A minibinder against a TfoX domain-containing protein

The starting design was an 86-residue minibinder that rested its first and fourth helices against a TfoX domain-containing protein. Every structure and effect described here was predicted by computation, and none was measured.

Target sequence: MSELIHLPNIGKVLEQHLIAVGIETAKQLQEIGAQEAFVRIRLYTDPTACIRVLYSLQGAILGIPDTQLSDETKTALKQFFRNLPDTLSRSSDKK

Starting binder sequence: DILAIIIAKRLMERVRDAGIEPGREALAELQRILEHEAEPPRSRVLSLLAEAREAVIPSVKDDDARLNIEFLFRQLERRGRRLPPN

On the binder's first helix, Leu3, Ile7 and Arg10 met a target loop at Pro47 and Thr48. The fourth helix supplied the rest of the interface, running from the target's Ile51, Tyr55 and Lys78, past Arg42 and Phe81, to Asp86 and Thr87. Each round altered the best binder so far, called the incumbent.

Round 1 combined Asp63Glu and Gln75Arg. Asp63 had formed a salt bridge with target Lys78, and Gln75 had lain against target Asp86. The pair was predicted to boost binding and was kept. Glu63 preserved the bridge and added packing against Lys78, perhaps through its longer reach. Arg75 only grazed target Arg42 and Pro47, and binder Arg74 lost its bridge to Asp86. This round alone could not apportion the credit.

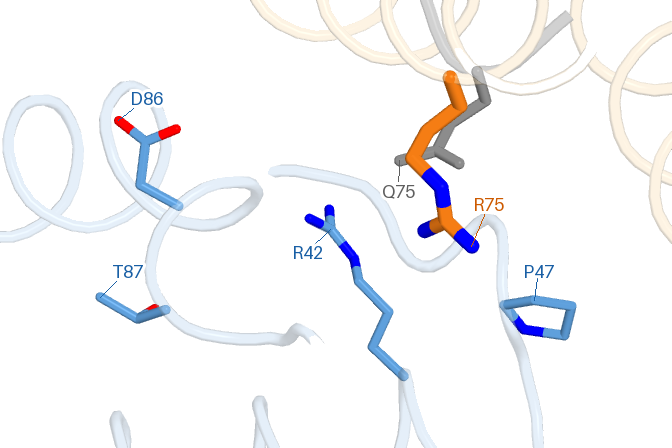
Gln75Arg beside target Arg42, Pro47, Asp86 and Thr87, with the old side chain gray, the new one orange and target residues blue. Each close-up shows one of several predicted models, with close polar atoms joined by dashes; only those that persist from model to model count as bonds in the text.

Round 2 tried Ile7Gln, at a first-helix residue that just brushed target Thr48. The predicted loss was large, and the incumbent stayed. The variant could not be placed reliably on the target. So faint a contact hardly explains this, but the hydrophobic isoleucine may have supported the binder's own fold.

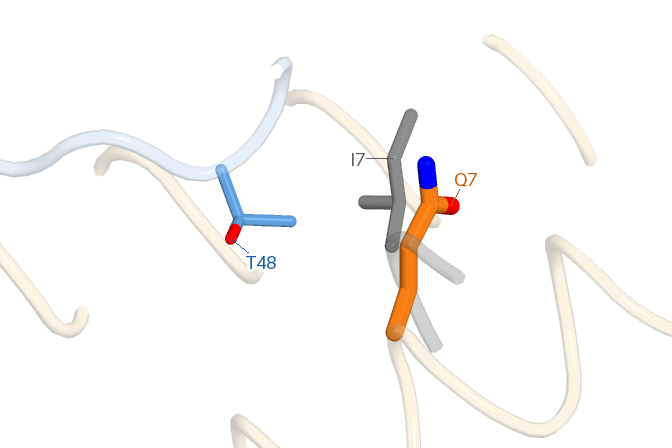
Ile7Gln beside target Thr48.

Round 3 paired Glu39Arg, in a loop with no lasting target contact, with Arg78Ser, where the arginine had skimmed target Ser89 and Lys94. Together they were expected to help, and both were carried forward. Arg39 likewise made no lasting contact, Ser78 lightly touched target Asp86, and binder Arg14 came to rest on target Cys50. A small shift in how the binder sat may have been responsible, though neither change was tested alone.

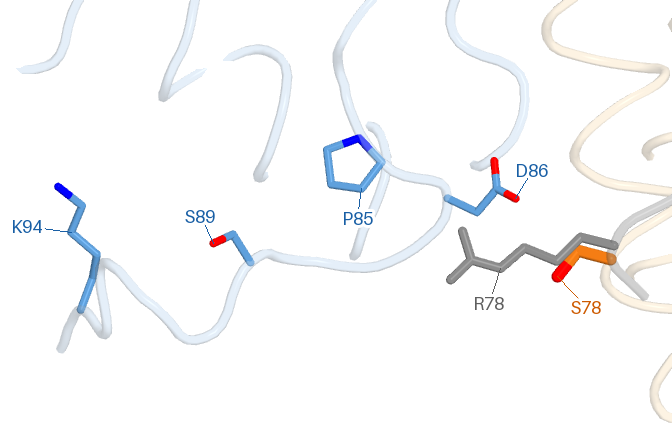
Arg78Ser with target Pro85, Asp86, Ser89 and Lys94.

Round 4 made the reversal Arg75Gln. By now Arg75 was hydrogen-bonded to the backbone of target Pro47 and lay against target Asp86. The change was computed to be unfavorable and was dropped. Gln75 bonded to the Asp86 backbone instead, while binder Arg14 left target Cys50 and binder Glu63 lost a salt bridge to target Arg82. Arginine's reach to the Pro47 loop probably helped to seat the binder.

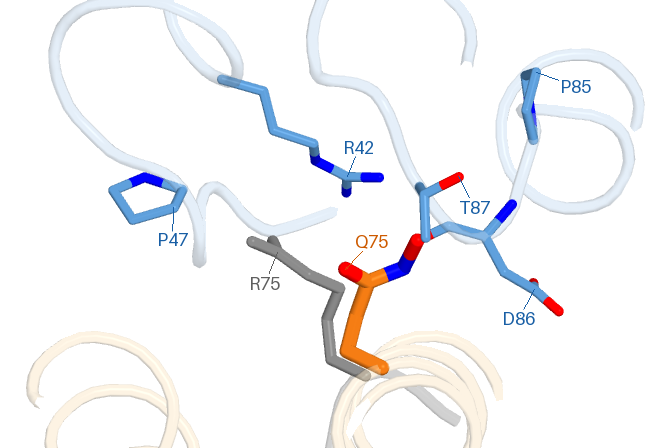
Arg75Gln with target Arg42, Pro47, Pro85, Asp86 and Thr87.

Round 5 introduced Phe71Asp in the middle of the fourth helix, where the ring had packed against target Arg42, Thr48 and Phe81. By the model, the variant was more likely to bind, and it became the incumbent. Asp71 formed a salt bridge with Arg42 and still touched Phe81. Binder Arg75 moved against Arg42 despite their like charges, binder Ser78 settled on target Asp86, and binder Glu63 lost its bridge to target Arg82. Pairing with the charge of Arg42 was apparently worth more than covering it with a ring.

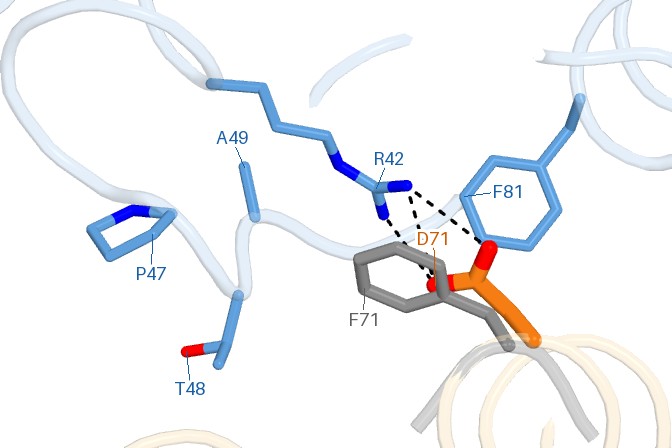
Phe71Asp with target Arg42, Pro47, Thr48, Ala49 and Phe81.

Round 6 tested Asn68Ser. The asparagine had leaned on target Cys50 and hydrogen-bonded to the backbone of Ile51. This change was predicted to diminish binding and was not kept. Ser68 made only glancing contact with target Cys50, Ile51 and Phe81, and was probably too short to make the backbone bond.

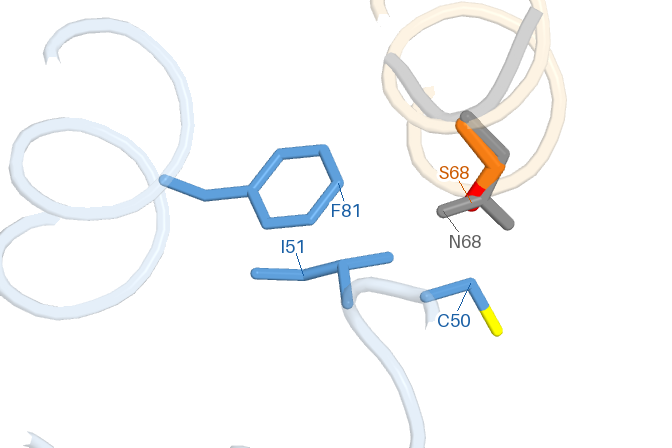
Asn68Ser with target Cys50, Ile51 and Phe81.

Round 7 made Ile7Leu, replacing the side chain that brushed target Thr48. Predicted binding was essentially unchanged, so isoleucine stayed. Leu7 grazed target Pro47 and Thr48, and binder Leu72 lost its contact with Thr48. Set beside the glutamine result, this suggested that hydrophobic character mattered more here than exact shape.

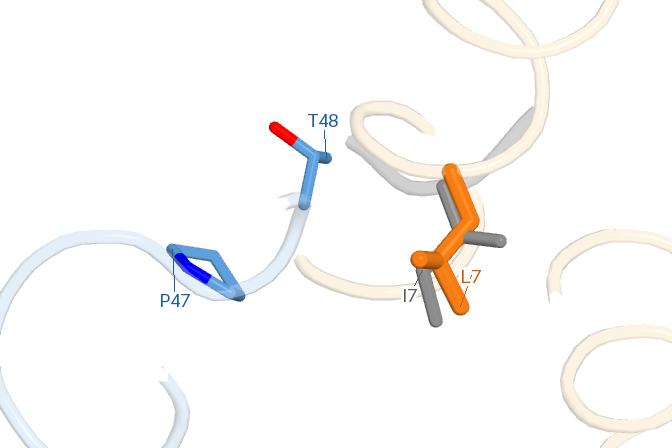
Ile7Leu beside target Pro47 and Thr48.

Round 8 joined Ile7Asn, at the same light Thr48 contact, to Asp71Tyr, where the aspartate had bridged to target Arg42 and touched Phe81. The combination was expected to hurt greatly and was discarded. Yet Asn7 packed against Thr48, while Tyr71 lay on Arg42, Thr48 and Phe81 and hydrogen-bonded to Arg42 and the target's Pro47 backbone. Binder Arg10 gained a bridge to target Asp46, but binder Leu3 and Arg14 lost their packing. A polar residue at position 7, the missing charge at 71, or both may have outweighed the added contacts.

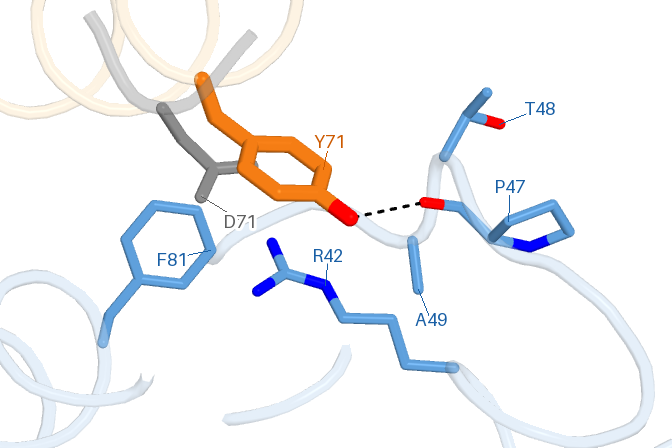
Asp71Tyr with target Arg42, Pro47, Thr48, Ala49 and Phe81.

Round 9 lengthened a side chain by one methylene with Asp64Glu. The aspartate had nestled against target Ile51 and Tyr55, hydrogen-bonding to the latter. A large predicted loss followed, and Asp64 was retained. No dependable binding arrangement emerged for the variant. Since the charge was the same, the site probably required the shorter reach of aspartate.

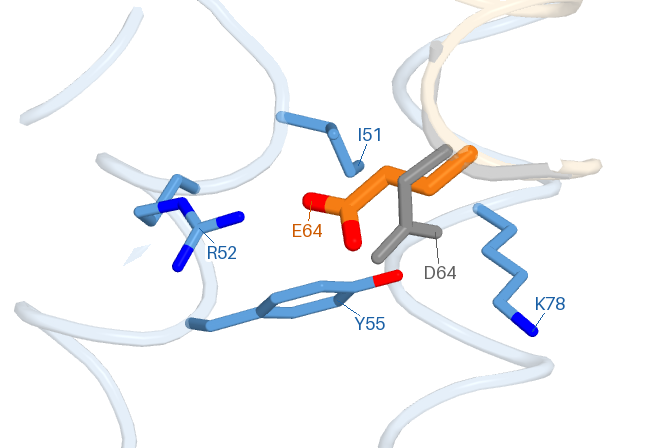
Asp64Glu, laid onto the incumbent's pose, with target Ile51, Arg52, Tyr55 and Lys78.

Round 10 brought Leu3Tyr and Leu72Asn, at leucines that had rested on target Pro47 and Thr48, respectively. The pair was computed to be strongly unfavorable and was set aside. Tyr3 still met Pro47, but Asn72 held no stable contact. Binder Arg14 left target Cys50, while binder Glu63 regained its bridge to target Arg82. Lost nonpolar packing at position 72 was a plausible cause, although the tyrosine may have contributed.

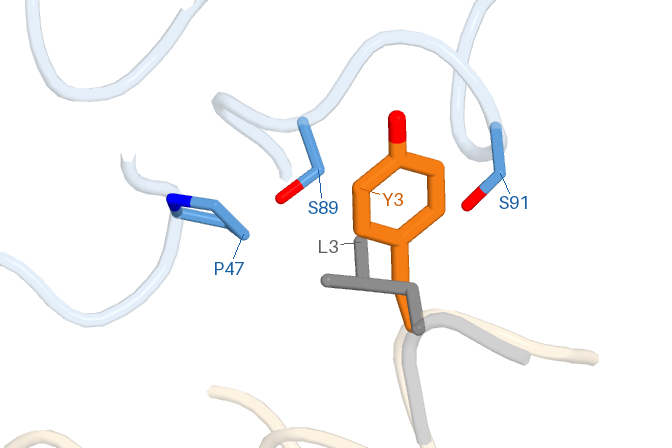
Leu3Tyr with target Pro47, Ser89 and Ser91.

Round 11 combined Leu67Met and Leu72Phe. Leu67 had lain against target Lys78 and Phe81, and Leu72 against Thr48. The model made this variant less likely to bind, so both leucines remained. The new residues kept the same partners, and the binder's Arg79 and Arg82 gained salt bridges to target Asp86. These contacts did not explain the loss.

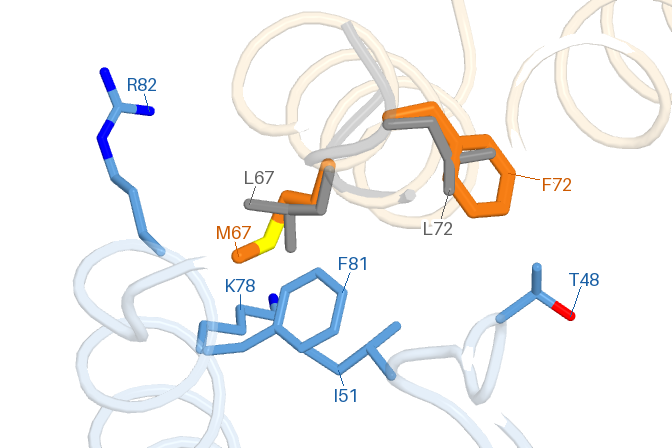
Leu67Met and Leu72Phe with target Thr48, Ile51, Lys78, Phe81 and Arg82.

Round 12 tried Leu3Gln with Ser78Lys, at residues that had packed against target Pro47 and Asp86, respectively. The result was a predicted loss, and neither was kept. Each replacement only skimmed its partner, the lysine formed no salt bridge, and binder Arg14 came away from target Cys50. Looser packing at either end of the interface may have been the cause.

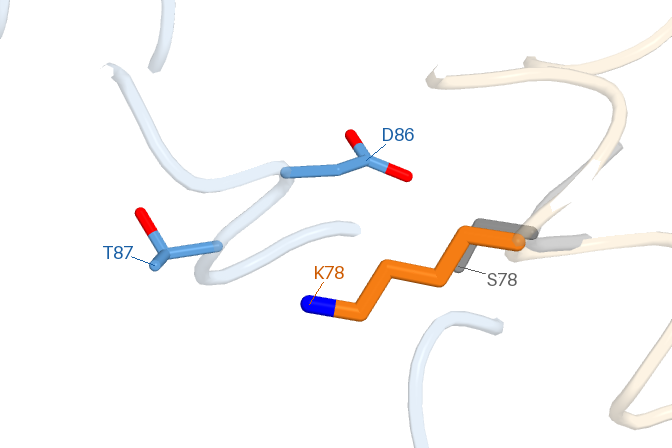
Ser78Lys beside target Asp86 and Thr87.

Round 13 paired Ile6Pro with Leu67Glu. Ile6 had grazed target Pro47 and Thr48, while Leu67 sat against target Lys78 and Phe81. The changes were predicted to diminish binding sharply and were rejected. Pro6 brushed Thr48, and Glu67 kept the leucine's partners, added target Ile51 and bridged to target Arg82. Binder Arg79 reached target Asp86 and Leu88, but binder Asp64 lost its hold on Ile51 and Tyr55. Proline may have distorted the first helix, or the new carboxylate may have displaced nearby Asp64.

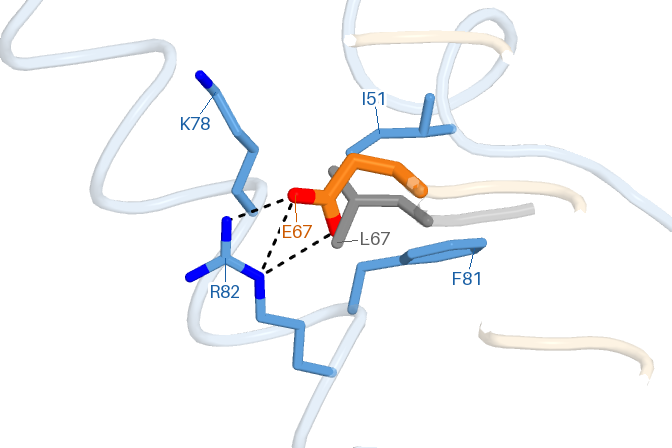
Leu67Glu with target Ile51, Lys78, Phe81 and Arg82.

Round 14 made Glu63Asp and Arg82Ala. Glu63 had packed and formed a salt bridge with target Lys78, and the binder's Arg82 had scarcely reached target Thr87. The computed effect was about neutral, and the incumbent stood. Neither new residue kept a regular target contact, which suggested that both original interactions were dispensable.

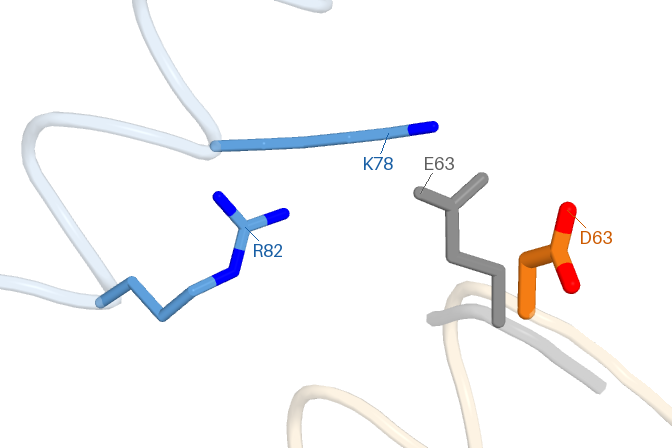
Glu63Asp beside target Lys78 and Arg82.

Round 15 combined Arg74Tyr and Ser78Asp. Arg74 had lightly touched target Phe81, Arg82 and Asp86, and Ser78 had rested on Asp86. The pair was expected to hurt and was not adopted. Tyr74 packed against target Pro85 and Asp86 and hydrogen-bonded to the latter, but Asp78 only brushed target Ser89, and binder Arg75 left Asp86. Removing a positive charge and adding a negative one near this acidic residue may have been costly.

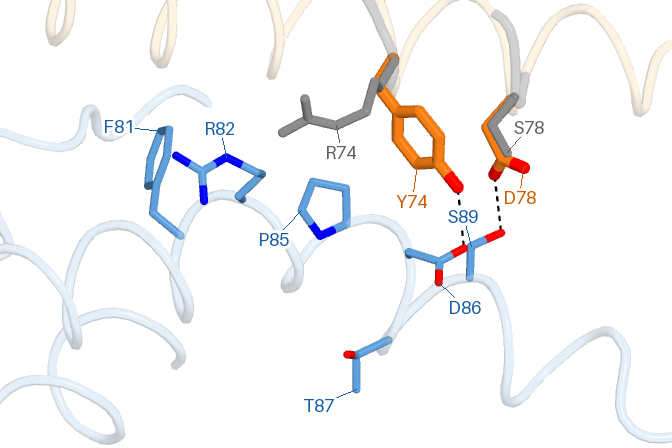
Arg74Tyr and Ser78Asp with target Phe81, Arg82, Pro85, Asp86, Thr87 and Ser89.

Round 16 tested Glu63Asp alone, again at the residue bridged to target Lys78. Predicted binding stayed about level, and Glu63 remained. Asp63 had no persistent target contact, while binder Leu67 gained one with target Ile51. The bridge seemed to count for little in this setting.

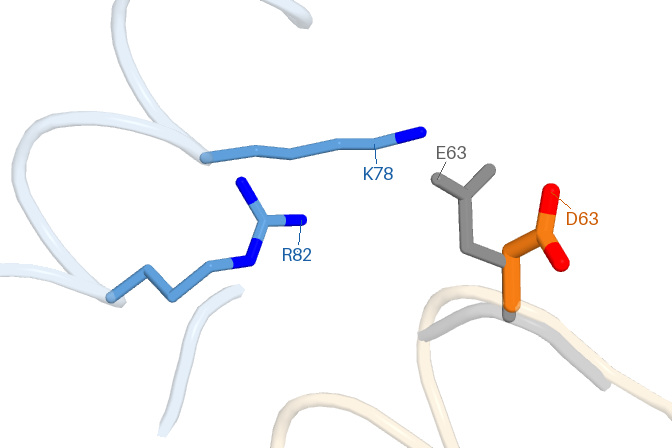
Glu63Asp with the target's Lys78 and Arg82.

The best design overall was the incumbent from round 5, carrying Glu39Arg, Asp63Glu, Phe71Asp, Gln75Arg and Arg78Ser. It showed a large predicted gain over the start, and its interface was modelled with confidence.

Final binder sequence: DILAIIIAKRLMERVRDAGIEPGREALAELQRILEHEARPPRSRVLSLLAEAREAVIPSVKDEDARLNIEDLFRRLESRGRRLPPN

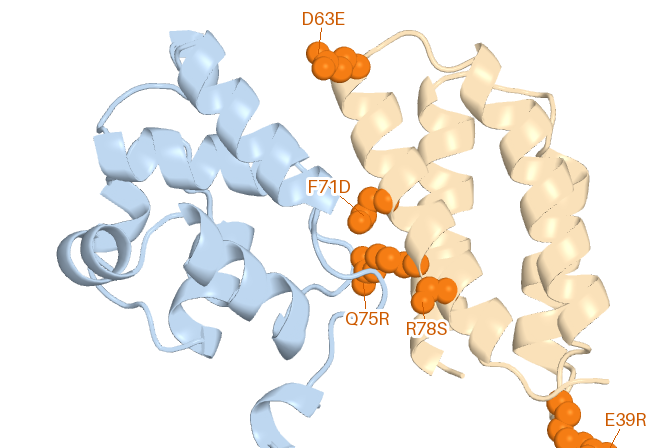
The whole final complex, with the target pale blue, the binder pale orange and side chains that differ from the start as orange spheres.

For this target, the predictions favored a fourth helix with closely fitted polar side chains: a short aspartate at 64 for target Ile51 and Tyr55, an asparagine at 68 for the Ile51 backbone, an aspartate at 71 for Arg42, and an arginine at 75 for the Pro47 backbone. They also favored an aliphatic residue at binder position 7. On the weaker evidence of paired changes, they preferred leucines at binder positions 3, 67 and 72 and a small, neutral serine at 78, while position 63 accepted either acid. They argued against lengthening residue 64, shortening 68 or placing a polar amide at 7 and, less certainly, against proline in the first helix or extra negative charge near target Asp86. Added salt bridges did not by themselves signal a predicted gain.